Substitutions in a minibinder directed at a MurR/RpiR family regulator

Target, a MurR/RpiR family transcriptional regulator from Bacillaceae (possibly a single domain): MEYLAENLIYGIECSMSKFTRTEEELAKYILQQPDEVSQLTISQIAKKLHISPATITRFCQKLTFSGFNEFRHELKRFVDLQNTPTIMKNIKQVDYFAKLYQDHLEPV

Starting binder, 83 residues: DEEKLYISRLNVSEMKDGTIYVSALLYNKNKELVGLIVVGVNEKDLDKVYTGIGLFESSEEIRKQAAKLAEEIARALKEELQQ

Here is the predicted structure of the unmutated complex.
């Protein structure tokens, strides 16, 4: 199964039932701060979350990456692509989901 | 606590088999990440629908709201693909 950068959330969803508590916390951090994580070394992340680098490596392998470097590369692609939809004409063309956003987005 | 779920901007991608995936992160009113939704619809067979909900923080209300959002996303994606 080949991994695609714009499918990072799908990859996480597929593996979430198998996450330990530590892996859940790591996934949350990545999803909340993807730009920050993409700029950090494995040692810096390990220190920040009080976990071992081996734990991070195994997490990346659970998501089908060879290790943290491959994961970080794809995370950088994910961050870069967030503002560039790749879907065909239908979903972004008409802003069809604007109603969903209005119903579920609140002003702060 | 159980009032409303909020979603991120939708993330859209296509898999090799022609399945269009739409995904979003789920937040509570305190802007805390509580989960994610993934919905996939095959553009060549609209009856082939994938729905995935992953929750970091689970309650009956959060689960029900996430399922309702996933159904709404699936319906919207199907309508877009029928054009």
């Amino acid at each position: 199964m080949e991994y695609l950068a714009e499918n990072l959330i799908y990859g996480i969803e597929c593996s979430m039932s198998k996450f330990t508590r530590t892996e859940e916390e790591l996934a949350k951090y990545i999803l909340q701060q993807p730009d920050e994580v993409s700029q950090l070394t494995i040692s810096q992340i390990a220190k920040k979350l009080h976990i071992s680098p081996a734990t991070i490596t195994r997490f990346c392998q659970k998501l089908t990456f060879s290790g943290f470097n491959e994961f970080r590369h794809e995370l950088k692609r994910f961050v870069d692509l967030q503002n560039t939809p790749t879907i065909m004409k239908n979903i972004k063309q008409v802003d069809y989901f604007a109603k969903l956003y209005q119903d579920h987005l609140e002003p702060v | 606590d159980e009032e409303k779920l909020y979603i991120s901007r939708l993330n859209v991608s296509e898999m090799k088999d022609g399945t269009i995936y739409v995904s979003a992160l789920l937040y509570n009113k305190n802007k805390e990440l509580v989960g994610l939704i993934v919905v996939g619809v095959n553009e060549k067979d609209l009856d082939k629908v994938y729905t995935g909900i992953g929750l970091f923080e689970s309650s009956e209300e959060i689960r029900k709201q996430a399922a309702k959002l996933a159904e709404e996303i699936a319906r919207a994606l199907k309508e877009e693909l029928q054009q």

The site spans the target's N-terminal helices, including Tyr10, Glu13, Met16 and Leu31, and a C-terminal stretch of helices and loops from about Phe78 to Val108. The binder meets it with four strands, their loops and a helix. All structures and outcomes are computed, not measured, each effect coming from a comparison of how predicted interfaces score. Every variant is built on and compared with the reference, the best design so far. Substitutions are in the binder, and the residues they contact are the target's.

I53F enlarges a residue on the binder's fourth strand that only grazes target Glu13. Predicted binding is essentially unchanged, and the starting design remains the reference. Phenylalanine makes the same marginal contact, so the added bulk apparently finds nothing to fill.

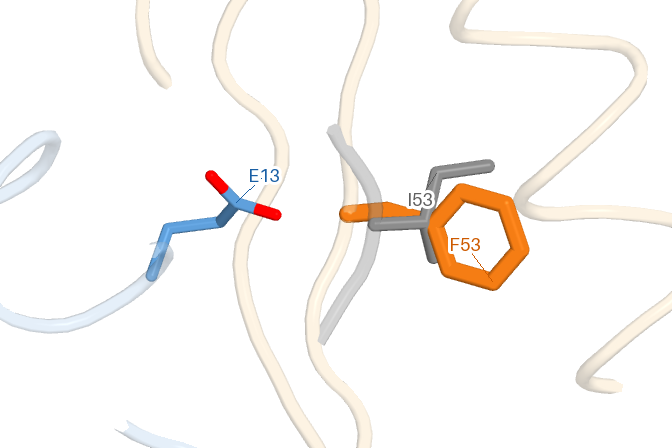
I53F beside target Glu13, with the old side chain in gray, the new one in orange and the target in blue. The close-ups each come from a single predicted structure, whose polar contacts are dashed; some don't hold up in repeat predictions, and the text doesn't count them.

E72P replaces a glutamate in the binder's helix that lies just within reach of target Leu100. The modelled interface improves, and this variant becomes the reference. Pro72 packs against target Phe97 and Tyr101, while binder Ile7 gains a backbone hydrogen bond with target His104. Proline usually strains a helix, but a compact nonpolar ring may suit this aromatic surface better than a carboxylate.

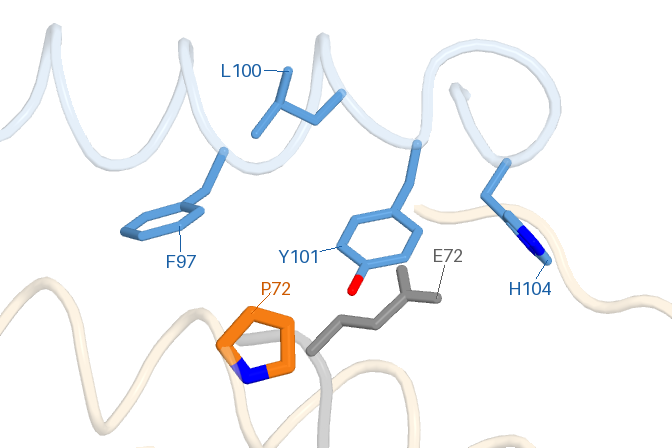
E72P with target Phe97, Leu100, Tyr101 and His104.

V12I lengthens a first-strand residue that rests on target Thr86 and Ile91. The variant scores level with the reference and is not kept. Ile12 retains only a faint contact with Thr86, suggesting that the extra carbon adds no useful packing.

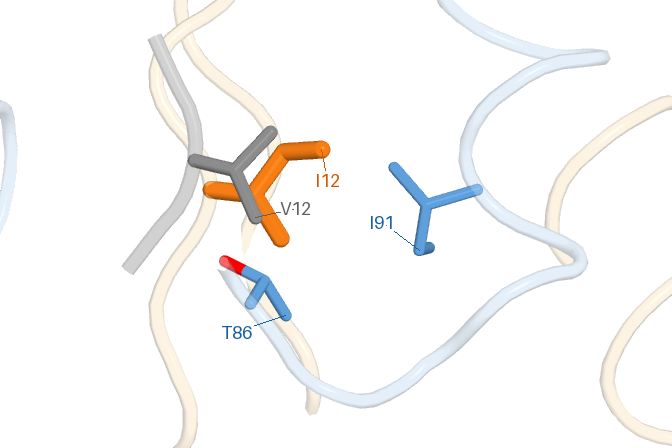
V12I with target Thr86 and Ile91.

F56M alters a binder loop residue that sits among target Met16, Glu24, Ala27, Lys28 and Leu31. Predicted binding is far weaker, and the model finds no reliable placement for the binder. Methionine is also hydrophobic, so this patch probably needs the broad, rigid shape of the phenyl ring as well.

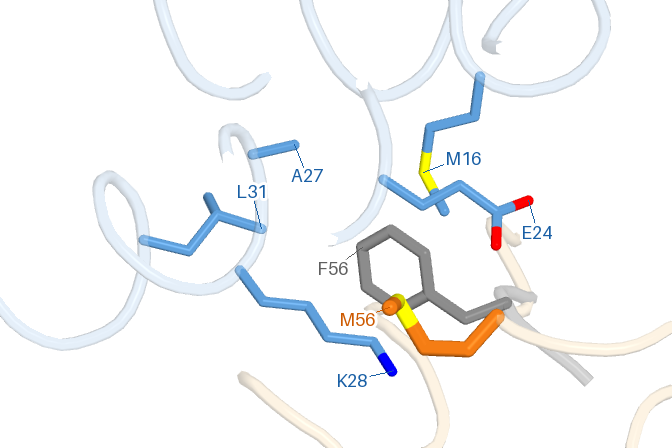
F56M overlaid on the reference pose, with target Met16, Glu24, Ala27, Lys28 and Leu31.

In I7L/K31E/L36D, the original Ile7 pairs through its backbone with target His104 and Glu106, Lys31 lies against Pro107, and Leu36 covers Glu13, Met16 and Leu31. The combination is predicted to be severely damaging, leaving the binder's position uncertain. Aspartate at 36 would put a negative charge beside Glu13 and on a nonpolar patch, a plausible cause that cannot be separated from the other substitutions.

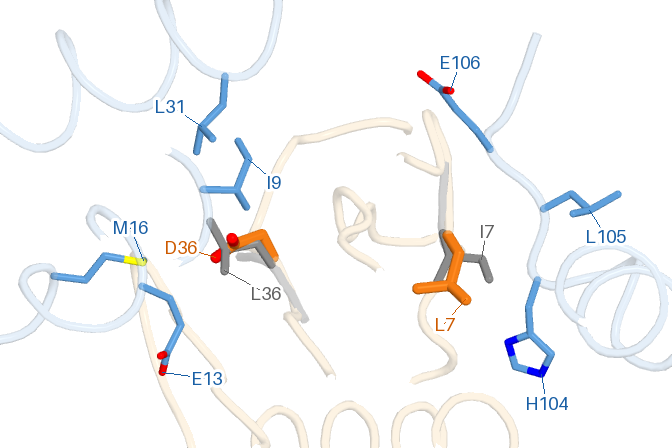
L36D and I7L overlaid on the reference pose, with target Glu13, Met16, Leu31, His104 and Glu106.

S8D/L25F/F56V changes residues that contact, respectively, target Glu106, Leu31 and the patch from Met16 to Leu31. The result is a large predicted loss, with no dependable pose. Removing the ring at 56 could be sufficient, given F56M, although charge repulsion at 8 and crowding at 25 may contribute.

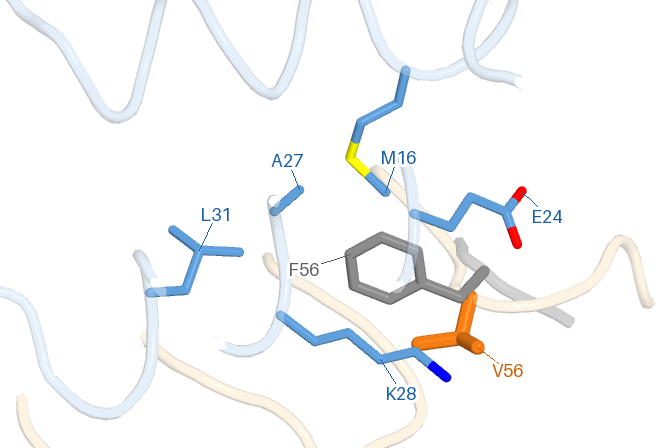
F56V overlaid on the reference pose, with target Met16, Glu24, Ala27, Lys28 and Leu31.

L25I moves the branch point of a second-strand side chain that packs against target Leu31. The modelled interface deteriorates. Ile25 still reaches Leu31, but the binder shifts, and its Tyr6 loses target Leu105 and Pro107. Branching next to the backbone may change how the sheet seats against the target.

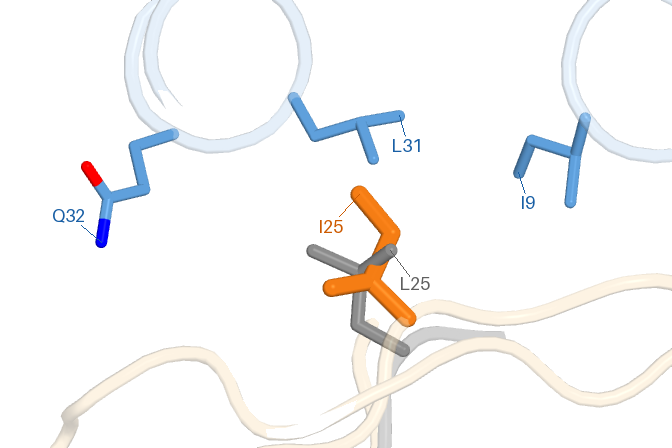
L25I with target Ile9, Leu31 and Gln32.

D17E/L33H/G54A/L81A spans much of the binder. Asp17 hydrogen-bonds to target Tyr3, Leu33 lies on Lys28 and Gln32, Gly54 brushes Glu13 and Met16, and Leu81 has no consistent partner. This variant scores far below the reference and cannot be placed with confidence. A more polar residue at 33 or an added methyl at 54 could disturb the region around binder Phe56, but neither is tested alone.

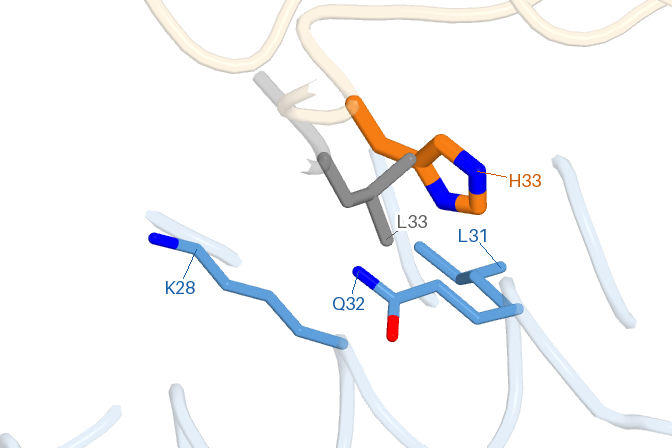
L33H with target Lys28, Leu31 and Gln32.

N11F puts an aromatic ring on the first strand, where asparagine contacts target Gln82. Predicted binding is stronger, and the substitution is carried forward. Phe11 packs against both Phe78 and Gln82, and the backbone of binder Val12 gains a hydrogen bond to Gln82. The ring probably covers nonpolar surface on this target helix that the small amide leaves exposed.

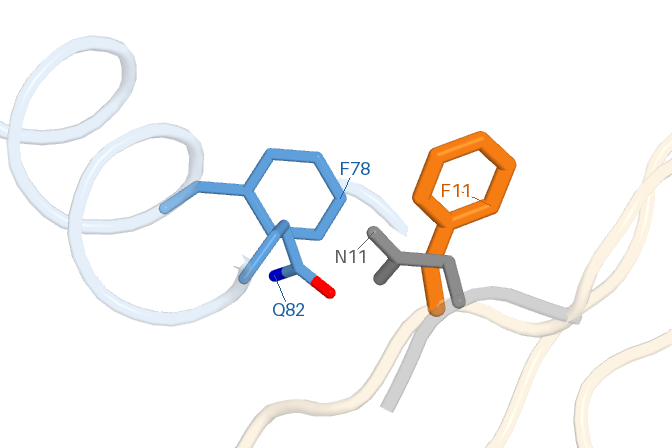
N11F with target Phe78 and Gln82.

I73F enlarges a helix residue that has no persistent contact with the target. It is predicted to be tolerated, without benefit, and the reference stands. Phe73 does reach target Phe97, so a new aromatic contact does not by itself ensure a better score.

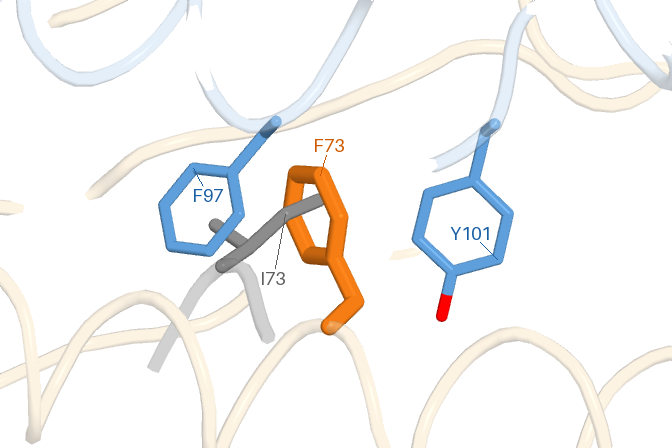
I73F with target Phe97 and Tyr101.

Y6R/I7R/R9E/F56Y combines charge changes on the first strand with an added hydroxyl at 56. Beforehand, Tyr6 rests on target Leu105, Ile7 has no regular partner, Arg9 skims Pro107, and Phe56 contacts Met16, Glu24, Ala27 and Lys28. The modelled interface deteriorates sharply, and no credible pose emerges. The charges may disrupt the strand's fit along the target's tail, or the hydroxyl may lack room; this variant cannot distinguish them.

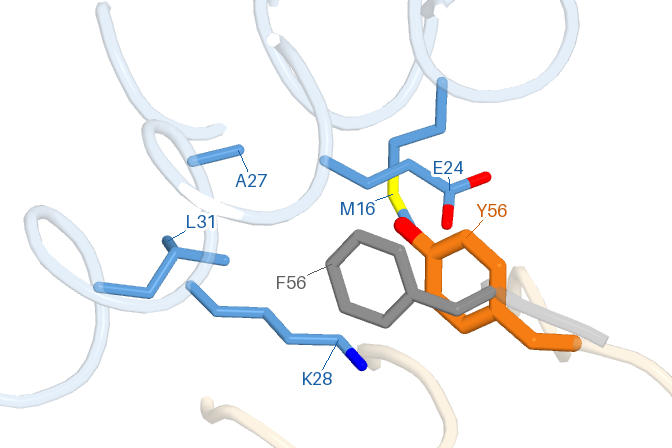
F56Y overlaid on the reference pose, with target Met16, Glu24, Ala27, Lys28 and Leu31.

Of the residues replaced in E2P/L5I/V49T/E80A, only Glu80, in the helix, steadily contacts the target, at Ile87. The set gives a predicted gain and becomes the reference. Ala80 lightly touches target Val94 and Ile5 grazes His104, while Pro2 and Thr49 have no steady partners. Elsewhere, binder Lys4 meets His104 and the backbone of binder Glu14 bonds to target Asn7. Removing a charge from a hydrophobic neighborhood may help, but the contacts single out no substitution.

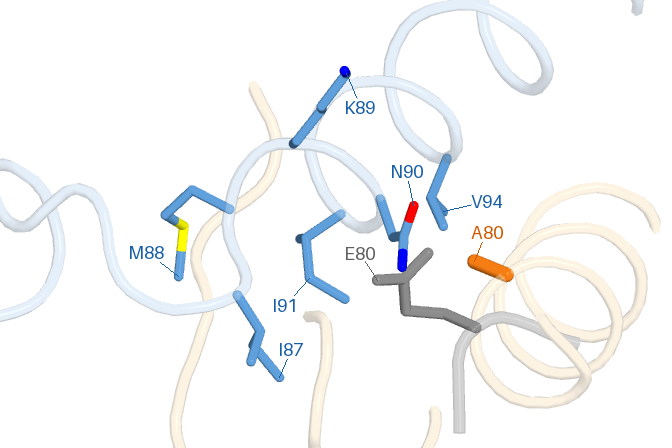
E80A with target Ile87, Met88, Asn90, Ile91 and Val94.

L25I/V38A/L55I alters the face of the sheet, where Leu25 contacts target Leu31 and Gln32, Val38 contacts Glu13, and Leu55 just reaches Met16. Predicted binding is much weaker. In a shifted pose, Ile25 keeps only Leu31, Ala38 lies against Tyr10, and Ile55 remains marginal. L25I is already unfavorable alone, and the smaller side chain at 38 may loosen the packing further.

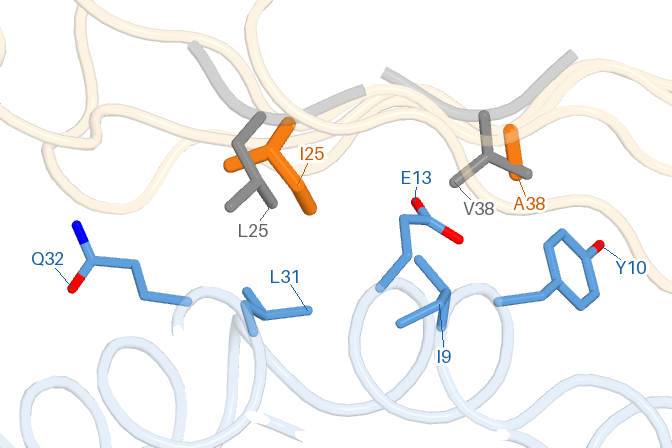
L25I and V38A with target Ile9, Tyr10, Glu13, Leu31 and Gln32.

F56N substitutes a small amide for the ring lying on target Met16, Glu24, Ala27 and Lys28. The variant scores far below the reference. The binder adopts a different pose, in which Asn56 hydrogen-bonds to target Tyr10. Together with F56M, this suggests that the phenyl ring anchors the binder's orientation.

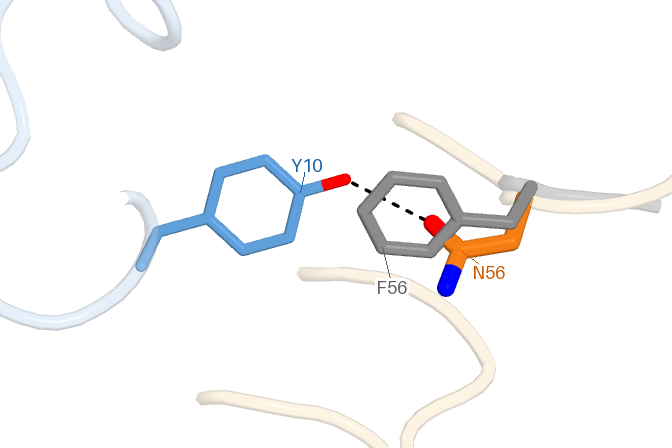
F56N with target Tyr10, the reference binder being overlaid on the variant's pose.

In S8A/F11Y/Y27S, the outgoing Ser8 has no stable contact, Phe11 packs on target Phe78 and Gln82, and Tyr27 is at the fringe of Gln32. The combination is predicted to be advantageous and is adopted as the reference. Tyr11 keeps the ring's contacts, adds Pro34 and hydrogen-bonds to the backbone of target Leu31. Ala8 packs against target Glu106, to which Ser27 forms a hydrogen bond. The smaller residues may let the target's tail settle closer while tyrosine links two parts of the site, though their separate contributions are unknown.

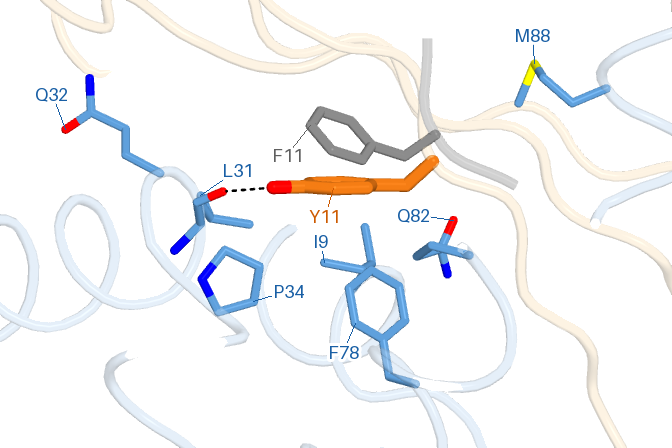
F11Y with target Leu31, Gln32, Pro34, Phe78 and Gln82.

L33T/L36V/V38P replaces Leu33, which lies on target Lys28, Leu31 and Gln32, and the third-strand residues Leu36 and Val38, on Met16 and Glu13 respectively. A large predicted loss follows, with a shift in pose. Thr33 hydrogen-bonds to Gln32 but loses Leu31, Val36 trades Met16 for Glu13, and Pro38 contacts Tyr10 and Glu13. The shorter side chains probably uncover the hydrophobic patch, and proline may distort the strand.

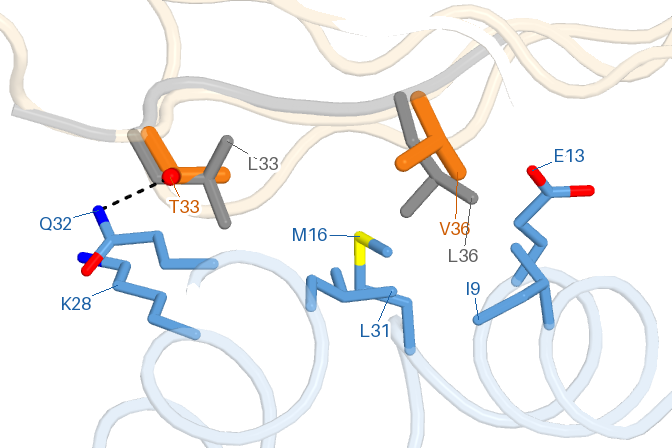
L33T and L36V with target Glu13, Met16, Lys28, Leu31 and Gln32.

S13P changes a first-strand serine that hydrogen-bonds to target Asn7 and touches Phe78. The modelled interface deteriorates. Pro13 loses both contacts and only brushes target Leu81. Proline has neither a hydroxyl nor a backbone NH, so lost hydrogen bonding and a constrained strand are both likely causes.

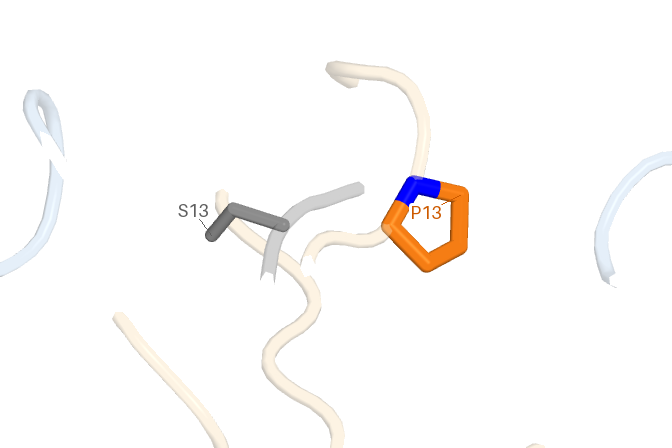
S13P, with the reference binder overlaid on the variant's pose and no target residue near enough to draw.

L10A trims a first-strand leucine nestled among target Met88, Phe97 and Tyr101. Predicted binding is weaker. Ala10 makes no lasting contact, and binder Val22 also loses target Ile91. A methyl group appears too short to fill this hydrophobic cluster.

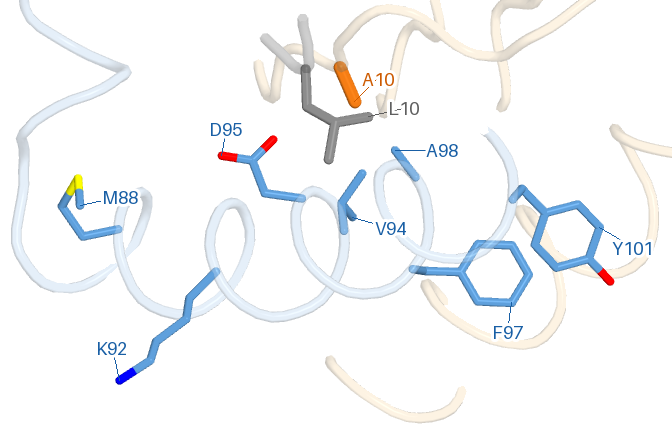
L10A with target Met88, Val94, Phe97 and Tyr101.

M15L/K31R/A76D/L81K alters Met15, on target Tyr3, Asn7 and Tyr10; Lys31, on Glu106; Ala76, on Val94 and Phe97 with a backbone bond to Tyr96; and Leu81, on Ile87. The variant scores below the reference. Arg31 gains a salt bridge to Glu106 and a hydrogen bond to the Pro107 backbone, but Leu15 exchanges Tyr10 for Glu6, Asp76 keeps only Phe97, and Lys81 loses its contact. Charging the helix's nonpolar face plausibly outweighs the new salt bridge, although no substitution is isolated.

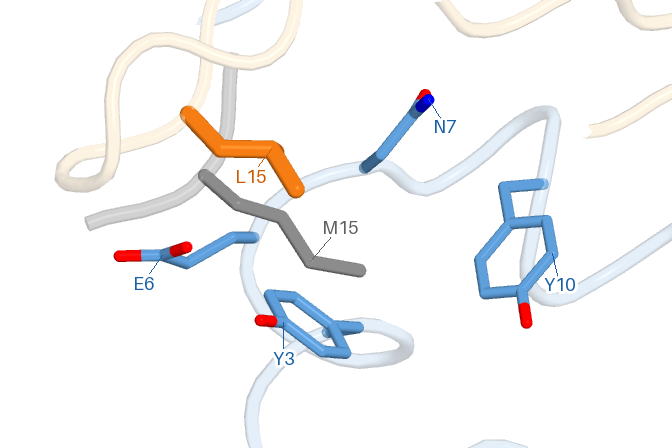
M15L with target Tyr3, Glu6, Asn7 and Tyr10.

The best design overall is the S8A/F11Y/Y27S variant, which differs from the start by E2P/L5I/S8A/N11Y/Y27S/V49T/E72P/E80A. It scores far above the starting binder, and its interface is predicted with confidence.

Its sequence is: DPEKIYIARLYVSEMKDGTIYVSALLSNKNKELVGLIVVGVNEKDLDKTYTGIGLFESSEEIRKQAAKLAEPIARALKEALQQ

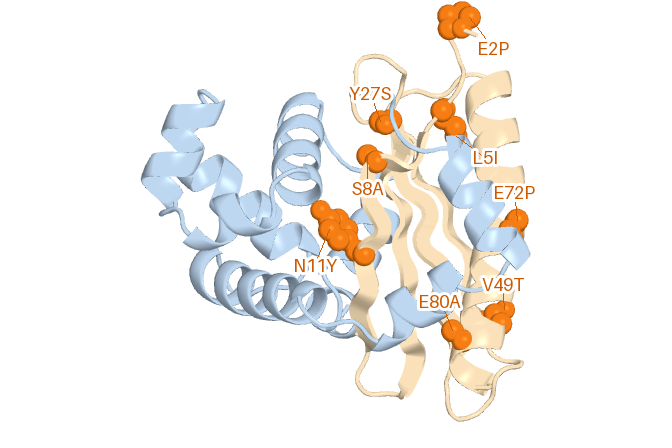
The whole final complex, with the target in pale blue, the binder in pale orange and side chains that differ from the start as orange spheres.

On the target's N-terminal helices, the predictions favor phenylalanine at binder position 56, against the patch from Met16 to Leu31, and leucine at 25. Leucines at 33 and 36 appear to complete this surface, though they are changed only in combination. The binder's first strand is best served by a sizable hydrophobic residue at 10 for target Met88, Phe97 and Tyr101, an aromatic ring at 11 for Phe78 and Gln82, and serine at 13 for Asn7. Tyrosine at 11, small residues at 8 and 27 beside target Glu106, and alanine at 80 all belong to favorable combinations. Along the binder's helix, the models prefer proline to glutamate at 72 and seem to favor uncharged residues facing the target.

Extra bulk at 12, 53 or 73 brings no predicted benefit. The predictions argue against replacing Phe56, shortening Leu10, branching next to the backbone at 25 and placing proline at 13, and, less directly, against putting charges on the target's hydrophobic patches.